Nanobody substitutions against a Microbacteriaceae HIRAN domain-containing protein

The site on this HIRAN domain-containing protein from Microbacteriaceae posed a problem of mixed chemistry. Acidic and basic side chains lay among aromatic and aliphatic ones, so a binder had to cover nonpolar surface without leaving nearby charges short of partners. All structures and binding outcomes here were computed, and none was measured.

Target sequence: MVKVETVDYSQLRVRDLTHLPAKRLRIRGSYAYLTSNSREMYGATEYLLIREPRNRHDASAIAIYGRQRKVGYVSAAKAASMAPLLDEFTDCDGFVVKGASTSDTSIRLWVDLPSLPELRAYVKRNT

Starting nanobody (VHH), 113 residues: QVQLQESGGGLVQAGGSLRLSCAASGNTRNIFGMGWYRQAPGKEREFVAAIIGDGSTNYADSVKGRFTISRDNAKNTVYLQMNSLKPEDTAVYYCASTLSDYWGQGTQVTVSS

Predicted structure:
Amino acid sequence: MVKVETVDYSQLRVRDLTHLPAKRLRIRGSYAYLTSNSREMYGATEYLLIREPRNRHDASAIAIYGRQRKVGYVSAAKAASMAPLLDEFTDCDGFVVKGASTSDTSIRLWVDLPSLPELRAYVKRNT
Amino acid sequence: QVQLQESGGGLVQAGGSLRLSCAASGNTRNIFGMGWYRQAPGKEREFVAAIIGDGSTNYADSVKGRFTISRDNAKNTVYLQMNSLKPEDTAVYYCASTLSDYWGQGTQVTVSS
């Protein structure tokens, strides 16, 4: 049984981060949201990051969506450092990043997250 | 409101080629990437190829080396060049945005042996 949590992309203001230097990190918790076949449908190339400041387990939580369906989270450690920087932007609801999988037969999904120095510089230039 | 319209499907013999087109119209400001998905009878819809906002491409393993995705930004149109077609490529091919849930109506591709 997998969870289905969705977001209506048409109502979001999004900021494109795909051009920033990035590190590829594994999406956490994807087992709760995907089977291997669902990976092909929900986010093989681009993902949307959405902050969840009211997440009862982690106020720094950053949810990851593929094709408007949640596919997991940024790791808690990375989210703790990224969330304050993303929160500096008051003009958007989400952030676009690149992603990939390591195999067509795996639910392992990867997301390219900007390195902290690059994200810090980007925030300074754009706020 | 975004509309996606596929074209270019048809019947082709194995080993042949087809070029699919997907034109996007309407409010396209939040379309960063577009891709192709396919569904054969009795099977789940599966990813084929995508091209995203920075021009990066990605392909399913089953089509790498045979299919090429490309984009014409001036026309808001994405193309899928399909070469060396096999009977197992027979499916309805759907164009879709990569981030949102906008889908075309689909175009049939039939590859005869």

Numbering is sequential along each chain, with no antibody scheme applied. Every substitution was in the nanobody and was made on the baseline, the best design up to that point.

The G53→F + T98→N variant was built from the starting design. Both original residues had hydrogen-bonded to target E46, G53 through its backbone in CDR2 and T98 from CDR3. The mutant was predicted to be a much weaker binder, and no reliable complex emerged. Either change might have disturbed the bonding around E46.

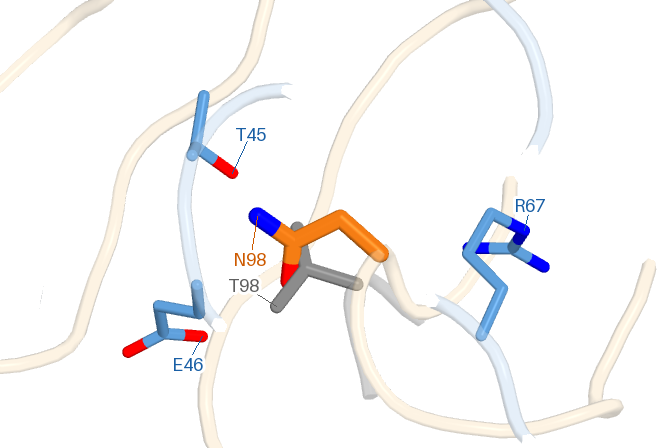
T98→N laid onto the baseline pose near target T45, E46 and R67, with the old side chain gray, the new one orange and target residues blue. Throughout, dashed lines are the polar contacts of just the one model drawn; the text goes by what most predictions agree on, which may be fewer bonds.

T98→F + L99→F altered two CDR3 neighbors. Besides the T98 bond to target E46, L99 had rested against target Y9, E46, Y47 and V96 and shared a backbone hydrogen bond with Q68. The variant showed greatly reduced predicted binding and had no dependable pose. Phenylalanine could not supply threonine's hydroxyl, and two rings may have crowded the site.

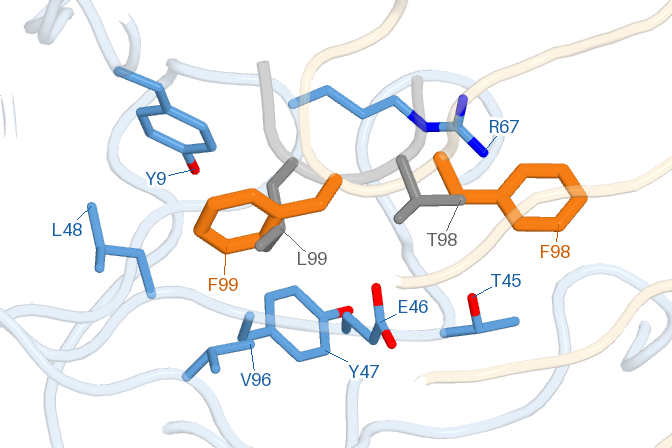
T98→F + L99→F with target Y9, E46, Y47, R67 and V96.

T98→V + L99→N took the hydroxyl from the partner of target E46 and made polar the residue lying against Y9, Y47 and V96. It sharply lowered predicted affinity, leaving the placement uncertain. Both changes plausibly mismatched their surroundings, but their effects could not be separated here.

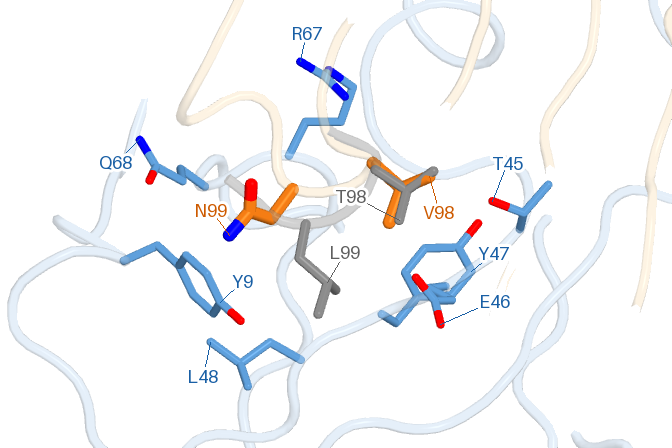
T98→V + L99→N laid onto the baseline pose near target Y9, E46, Y47 and R67.

G33→K added a long, basic side chain in CDR1, where the glycine backbone had hydrogen-bonded to target E46. This mutant was a far weaker binder in the prediction and could not be placed with confidence. Although lysine can pair with glutamate, the close backbone approach probably left no room for it.

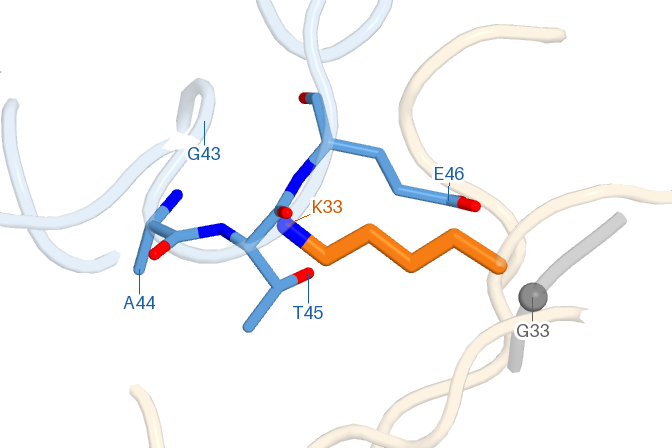
G33→K laid onto the baseline pose near target G43, A44, T45 and E46.

L99→N was then made alone, replacing the leucine that sat against target Y9, E46, Y47 and V96. Modelled binding fell steeply, with no credible pose. Asparagine is close to leucine in size, which suggested that this largely hydrophobic patch needed a nonpolar partner.

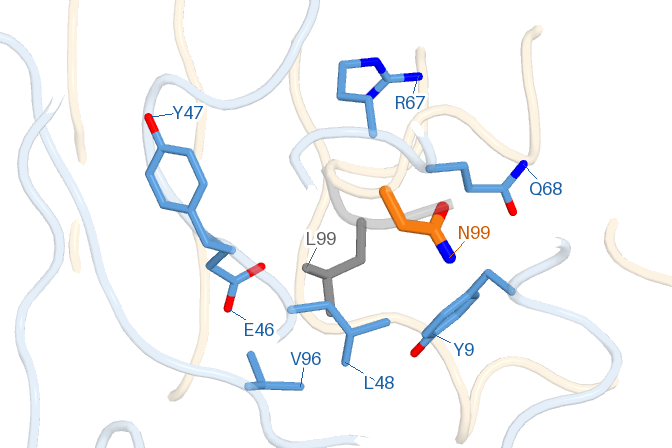
L99→N laid onto the baseline pose near target Y9, E46, Y47 and V96.

I52→G removed a CDR2 side chain that had pressed on target T45, E46 and K98. It raised predicted affinity by a large margin and became the baseline. G52 only grazed T45 and E46. In CDR3, T98 gained a backbone-to-backbone hydrogen bond with target R67, while D101 lost its salt bridge to that arginine. Removing bulk beside two charged residues may have let the nanobody settle more comfortably.

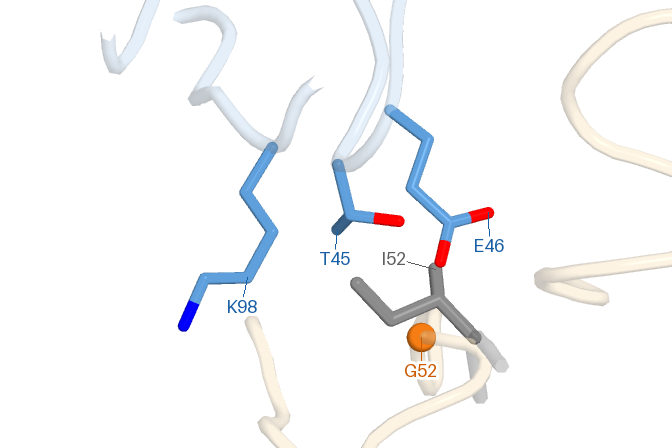
I52→G with target T45, E46 and K98.

The N58→G + T98→S variant was built on this new baseline, in which CDR2 residue N58 had no persistent contact and T98 bonded to target E46 and the R67 backbone. It was predicted to be the stronger binder, and both substitutions were carried forward. S98 kept both bonds, and G58 lightly brushed target S101 and S103. Trimming bulk while keeping the hydroxyl may have eased the fit, though neither change could be credited alone.

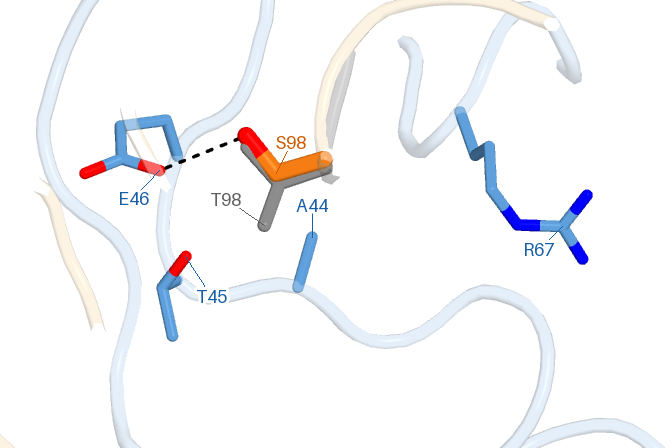
T98→S with target A44, T45, E46 and R67.

G52→T + S100→H enlarged the glycine that skimmed target T45 and E46 and the CDR3 serine that lay against Y9. The variant showed much poorer predicted binding. T52 met E46, and H100 kept Y9 and hydrogen-bonded to Q68, but the pose moved. Binder N30 lost its backbone bond to Y9, and framework residues Y37 and F47 left target M41 and E40, respectively. The added bulk seemed to buy local contacts at the cost of the wider fit.

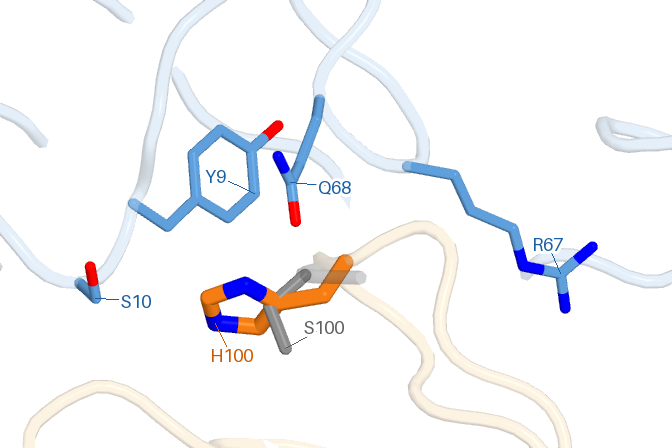
S100→H with target Y9, S10, R67 and Q68.

I51→D put a charge at a CDR2 position that had made only slight contact with target T45. Expected affinity dropped heavily, and the model found no trustworthy pose. Interface contacts did not explain this. The residue usually faces the nanobody core, where aspartate could have unsettled the loop.

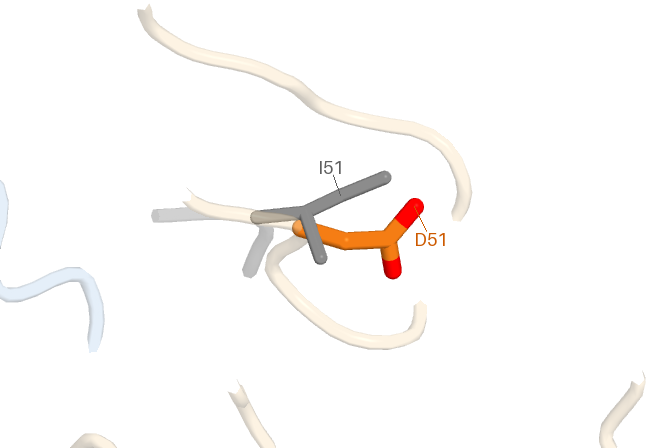
I51→D, with no target residue near enough to be drawn.

The G53→Q + S100→T variant changed one residue whose backbone bonded to target E46 and another that leaned on Y9. It was predicted to be neither stronger nor weaker, and the baseline stayed. Both contacts survived. Position 53 apparently could carry a side chain without losing its backbone bond, and threonine preserved serine's small, hydroxyl-bearing character.

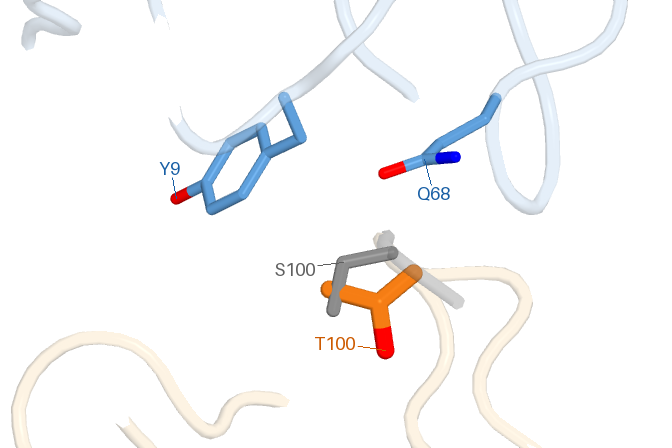
S100→T with target Y9 and Q68.

F32→Y + L99→H added polarity to two residues that shared target E46 and V96. In CDR1, F32 had also covered D16 and T18, while L99 touched Y9 and Y47. Computed binding was greatly reduced, with no convincing pose. Histidine at 99 fitted the pattern seen with asparagine, but the tyrosine's share of the loss remained unknown.

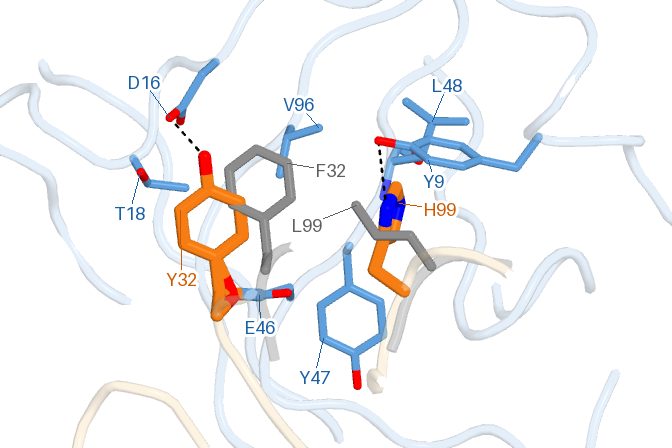
F32→Y + L99→H with target Y9, D16, T18, E46, Y47 and V96.

Y59→Q + S97→W replaced two marginal contacts, CDR2 Y59 near target S103 and CDR3 S97 near R67. The pair lowered predicted affinity. Q59 only skirted target T102, S103 and D104. W97 reached Y9, and both it and S100 made backbone hydrogen bonds to R67, but binder N30 no longer packed against Y9. The tryptophan may simply have displaced an existing contact, although the glutamine could also have contributed.

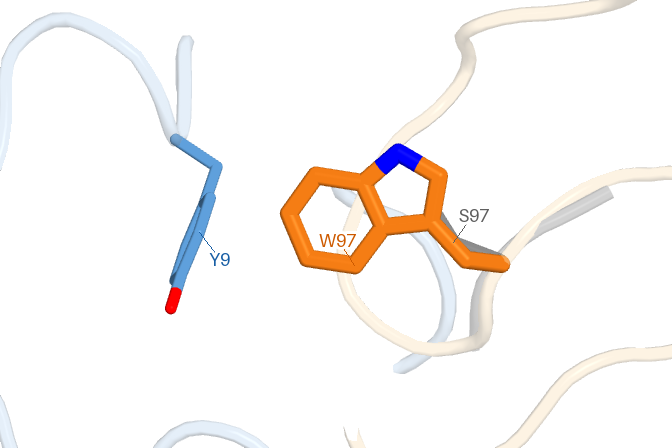
S97→W with target Y9.

F32→I exchanged the ring spanning target D16, T18, E46 and V96 for a branched aliphatic group. The mutant was a much weaker binder by prediction and had no well-defined pose. Hydrophobicity alone seemed insufficient, and the reach and flat face of phenylalanine probably mattered.

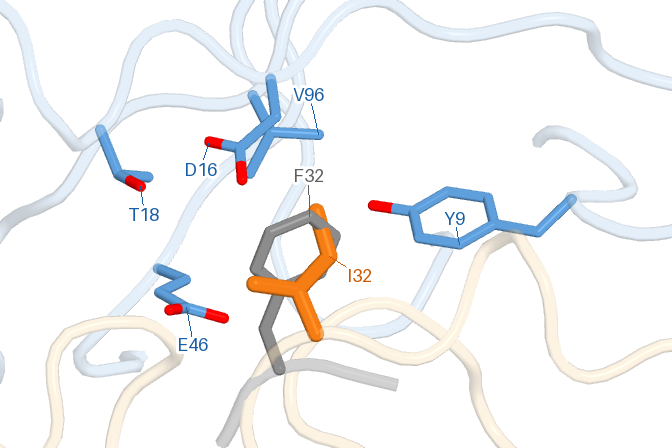
F32→I with target Y9, D16, T18, E46 and V96.

N30→S + G52→M shortened the CDR1 residue that packed on and bonded to target Y9, and lengthened the glycine beside T45 and E46. Predicted binding declined markedly. S30 kept the backbone bond but not the packing. M52 contacted T45, E46 and K98, much as isoleucine had, and binder A50 reached T45, while Y37 and F47 again lost target M41 and E40. This echoed the T52 mutant and suggested that bulk at 52 hindered framework contact, though both mutants carried a second change.

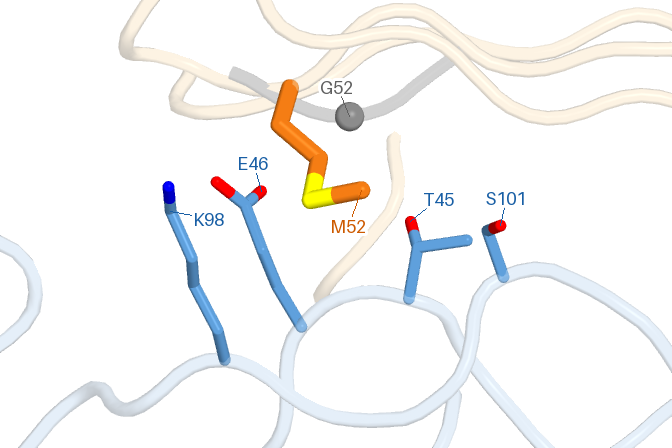
G52→M with target T45, E46, K98 and S101.

S100→N placed an amide where serine had rested on target Y9. It lowered modelled affinity severely. N100 kept Y9 and gained a backbone bond to R67, but the nanobody shifted. Binder N30 traded its packing and backbone bond at Y9 for hydrogen bonds to the Y9 and L12 backbones, and F32 left E46 and picked up V14. As with histidine, a group larger than serine or threonine appeared to disturb the seating.

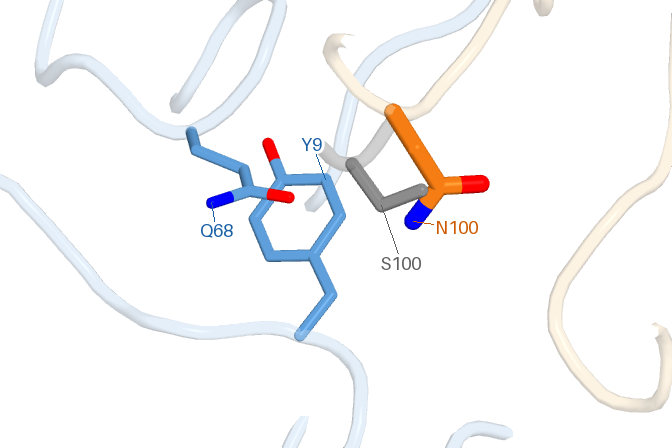
S100→N with target Y9 and Q68.

The I51→L + L99→G variant reshaped the residue that just reached target T45 and deleted the side chain lying against Y9, E46, Y47 and V96. It was expected to bind far more weakly, and no reliable pose resulted. Leaving that patch uncovered was the likely cause, though I51→L was never tested alone.

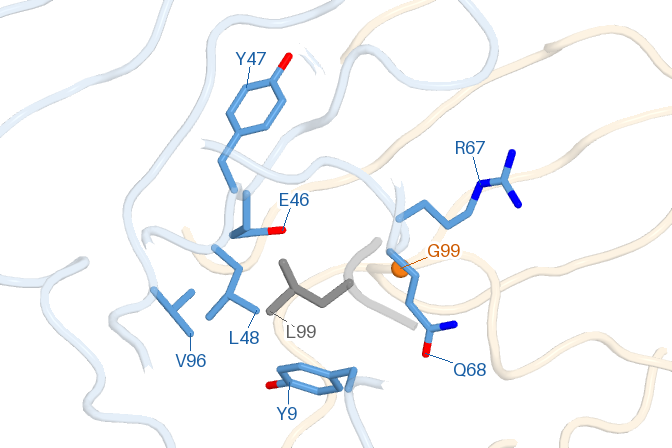
L99→G laid onto the baseline pose near target Y9, E46, Y47 and V96.

T57→I + Y102→H changed a CDR2 residue whose backbone bonded to target S101 and a CDR3 residue at the fringe of target S10. The variant showed reduced predicted binding. I57 held no lasting contact, and H102 only brushed Q68. Losing the S101 bond offered a plausible reason, but the histidine could not be excluded.

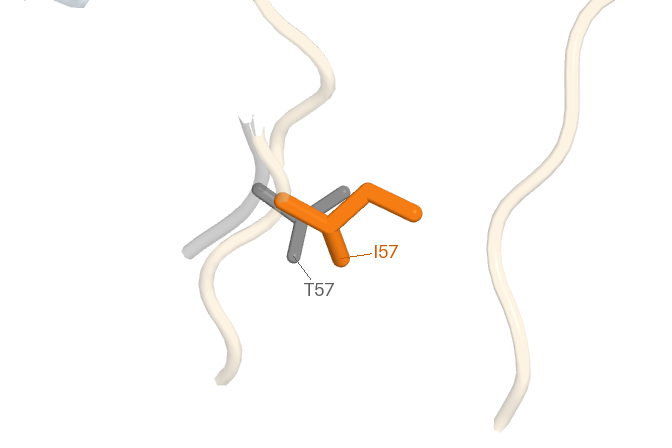
T57→I, with no target residue near enough to be drawn.

The best design overall was I52→G + N58→G + T98→S. It had a confidently modelled interface and was predicted to bind far better than the starting nanobody.

Final sequence: QVQLQESGGGLVQAGGSLRLSCAASGNTRNIFGMGWYRQAPGKEREFVAAIGGDGSTGYADSVKGRFTISRDNAKNTVYLQMNSLKPEDTAVYYCASSLSDYWGQGTQVTVSS

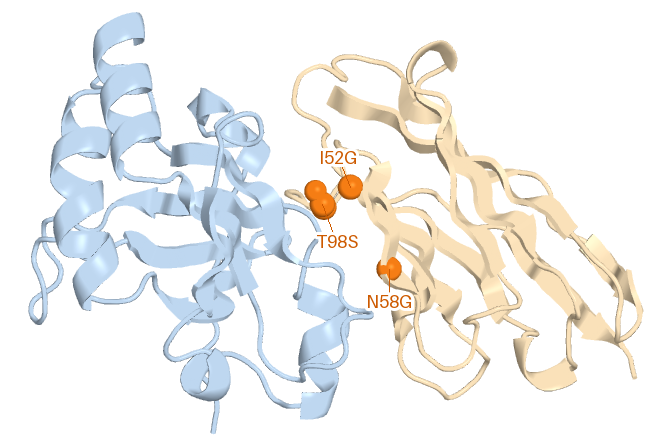
The final complex, with the target pale blue, the binder pale orange and side chains that differ from the start shown as orange spheres.

The predictions favored two hydrophobic anchors on the binder, leucine at 99 against target Y9, Y47 and V96, and phenylalanine at 32 across D16, T18 and V96. Both also touched target E46, which took hydrogen bonds from the backbones of G33 and G53 and from a small hydroxyl residue at 98. Around this center, binder N30 held target Y9, D54 formed a salt bridge with K98, and T57 bonded to S101. Framework Y37, R45 and W103 covered target M41, and F47 met E40 and T102.

Elsewhere the predictions favored small residues, with glycine at 33 and 52, serine or threonine at 100, and glycine at 58 in combination with serine at 98. They argued against a polar residue at 99, loss of the ring at 32, an acid at 51, and added bulk that gained local contacts while dislodging established ones.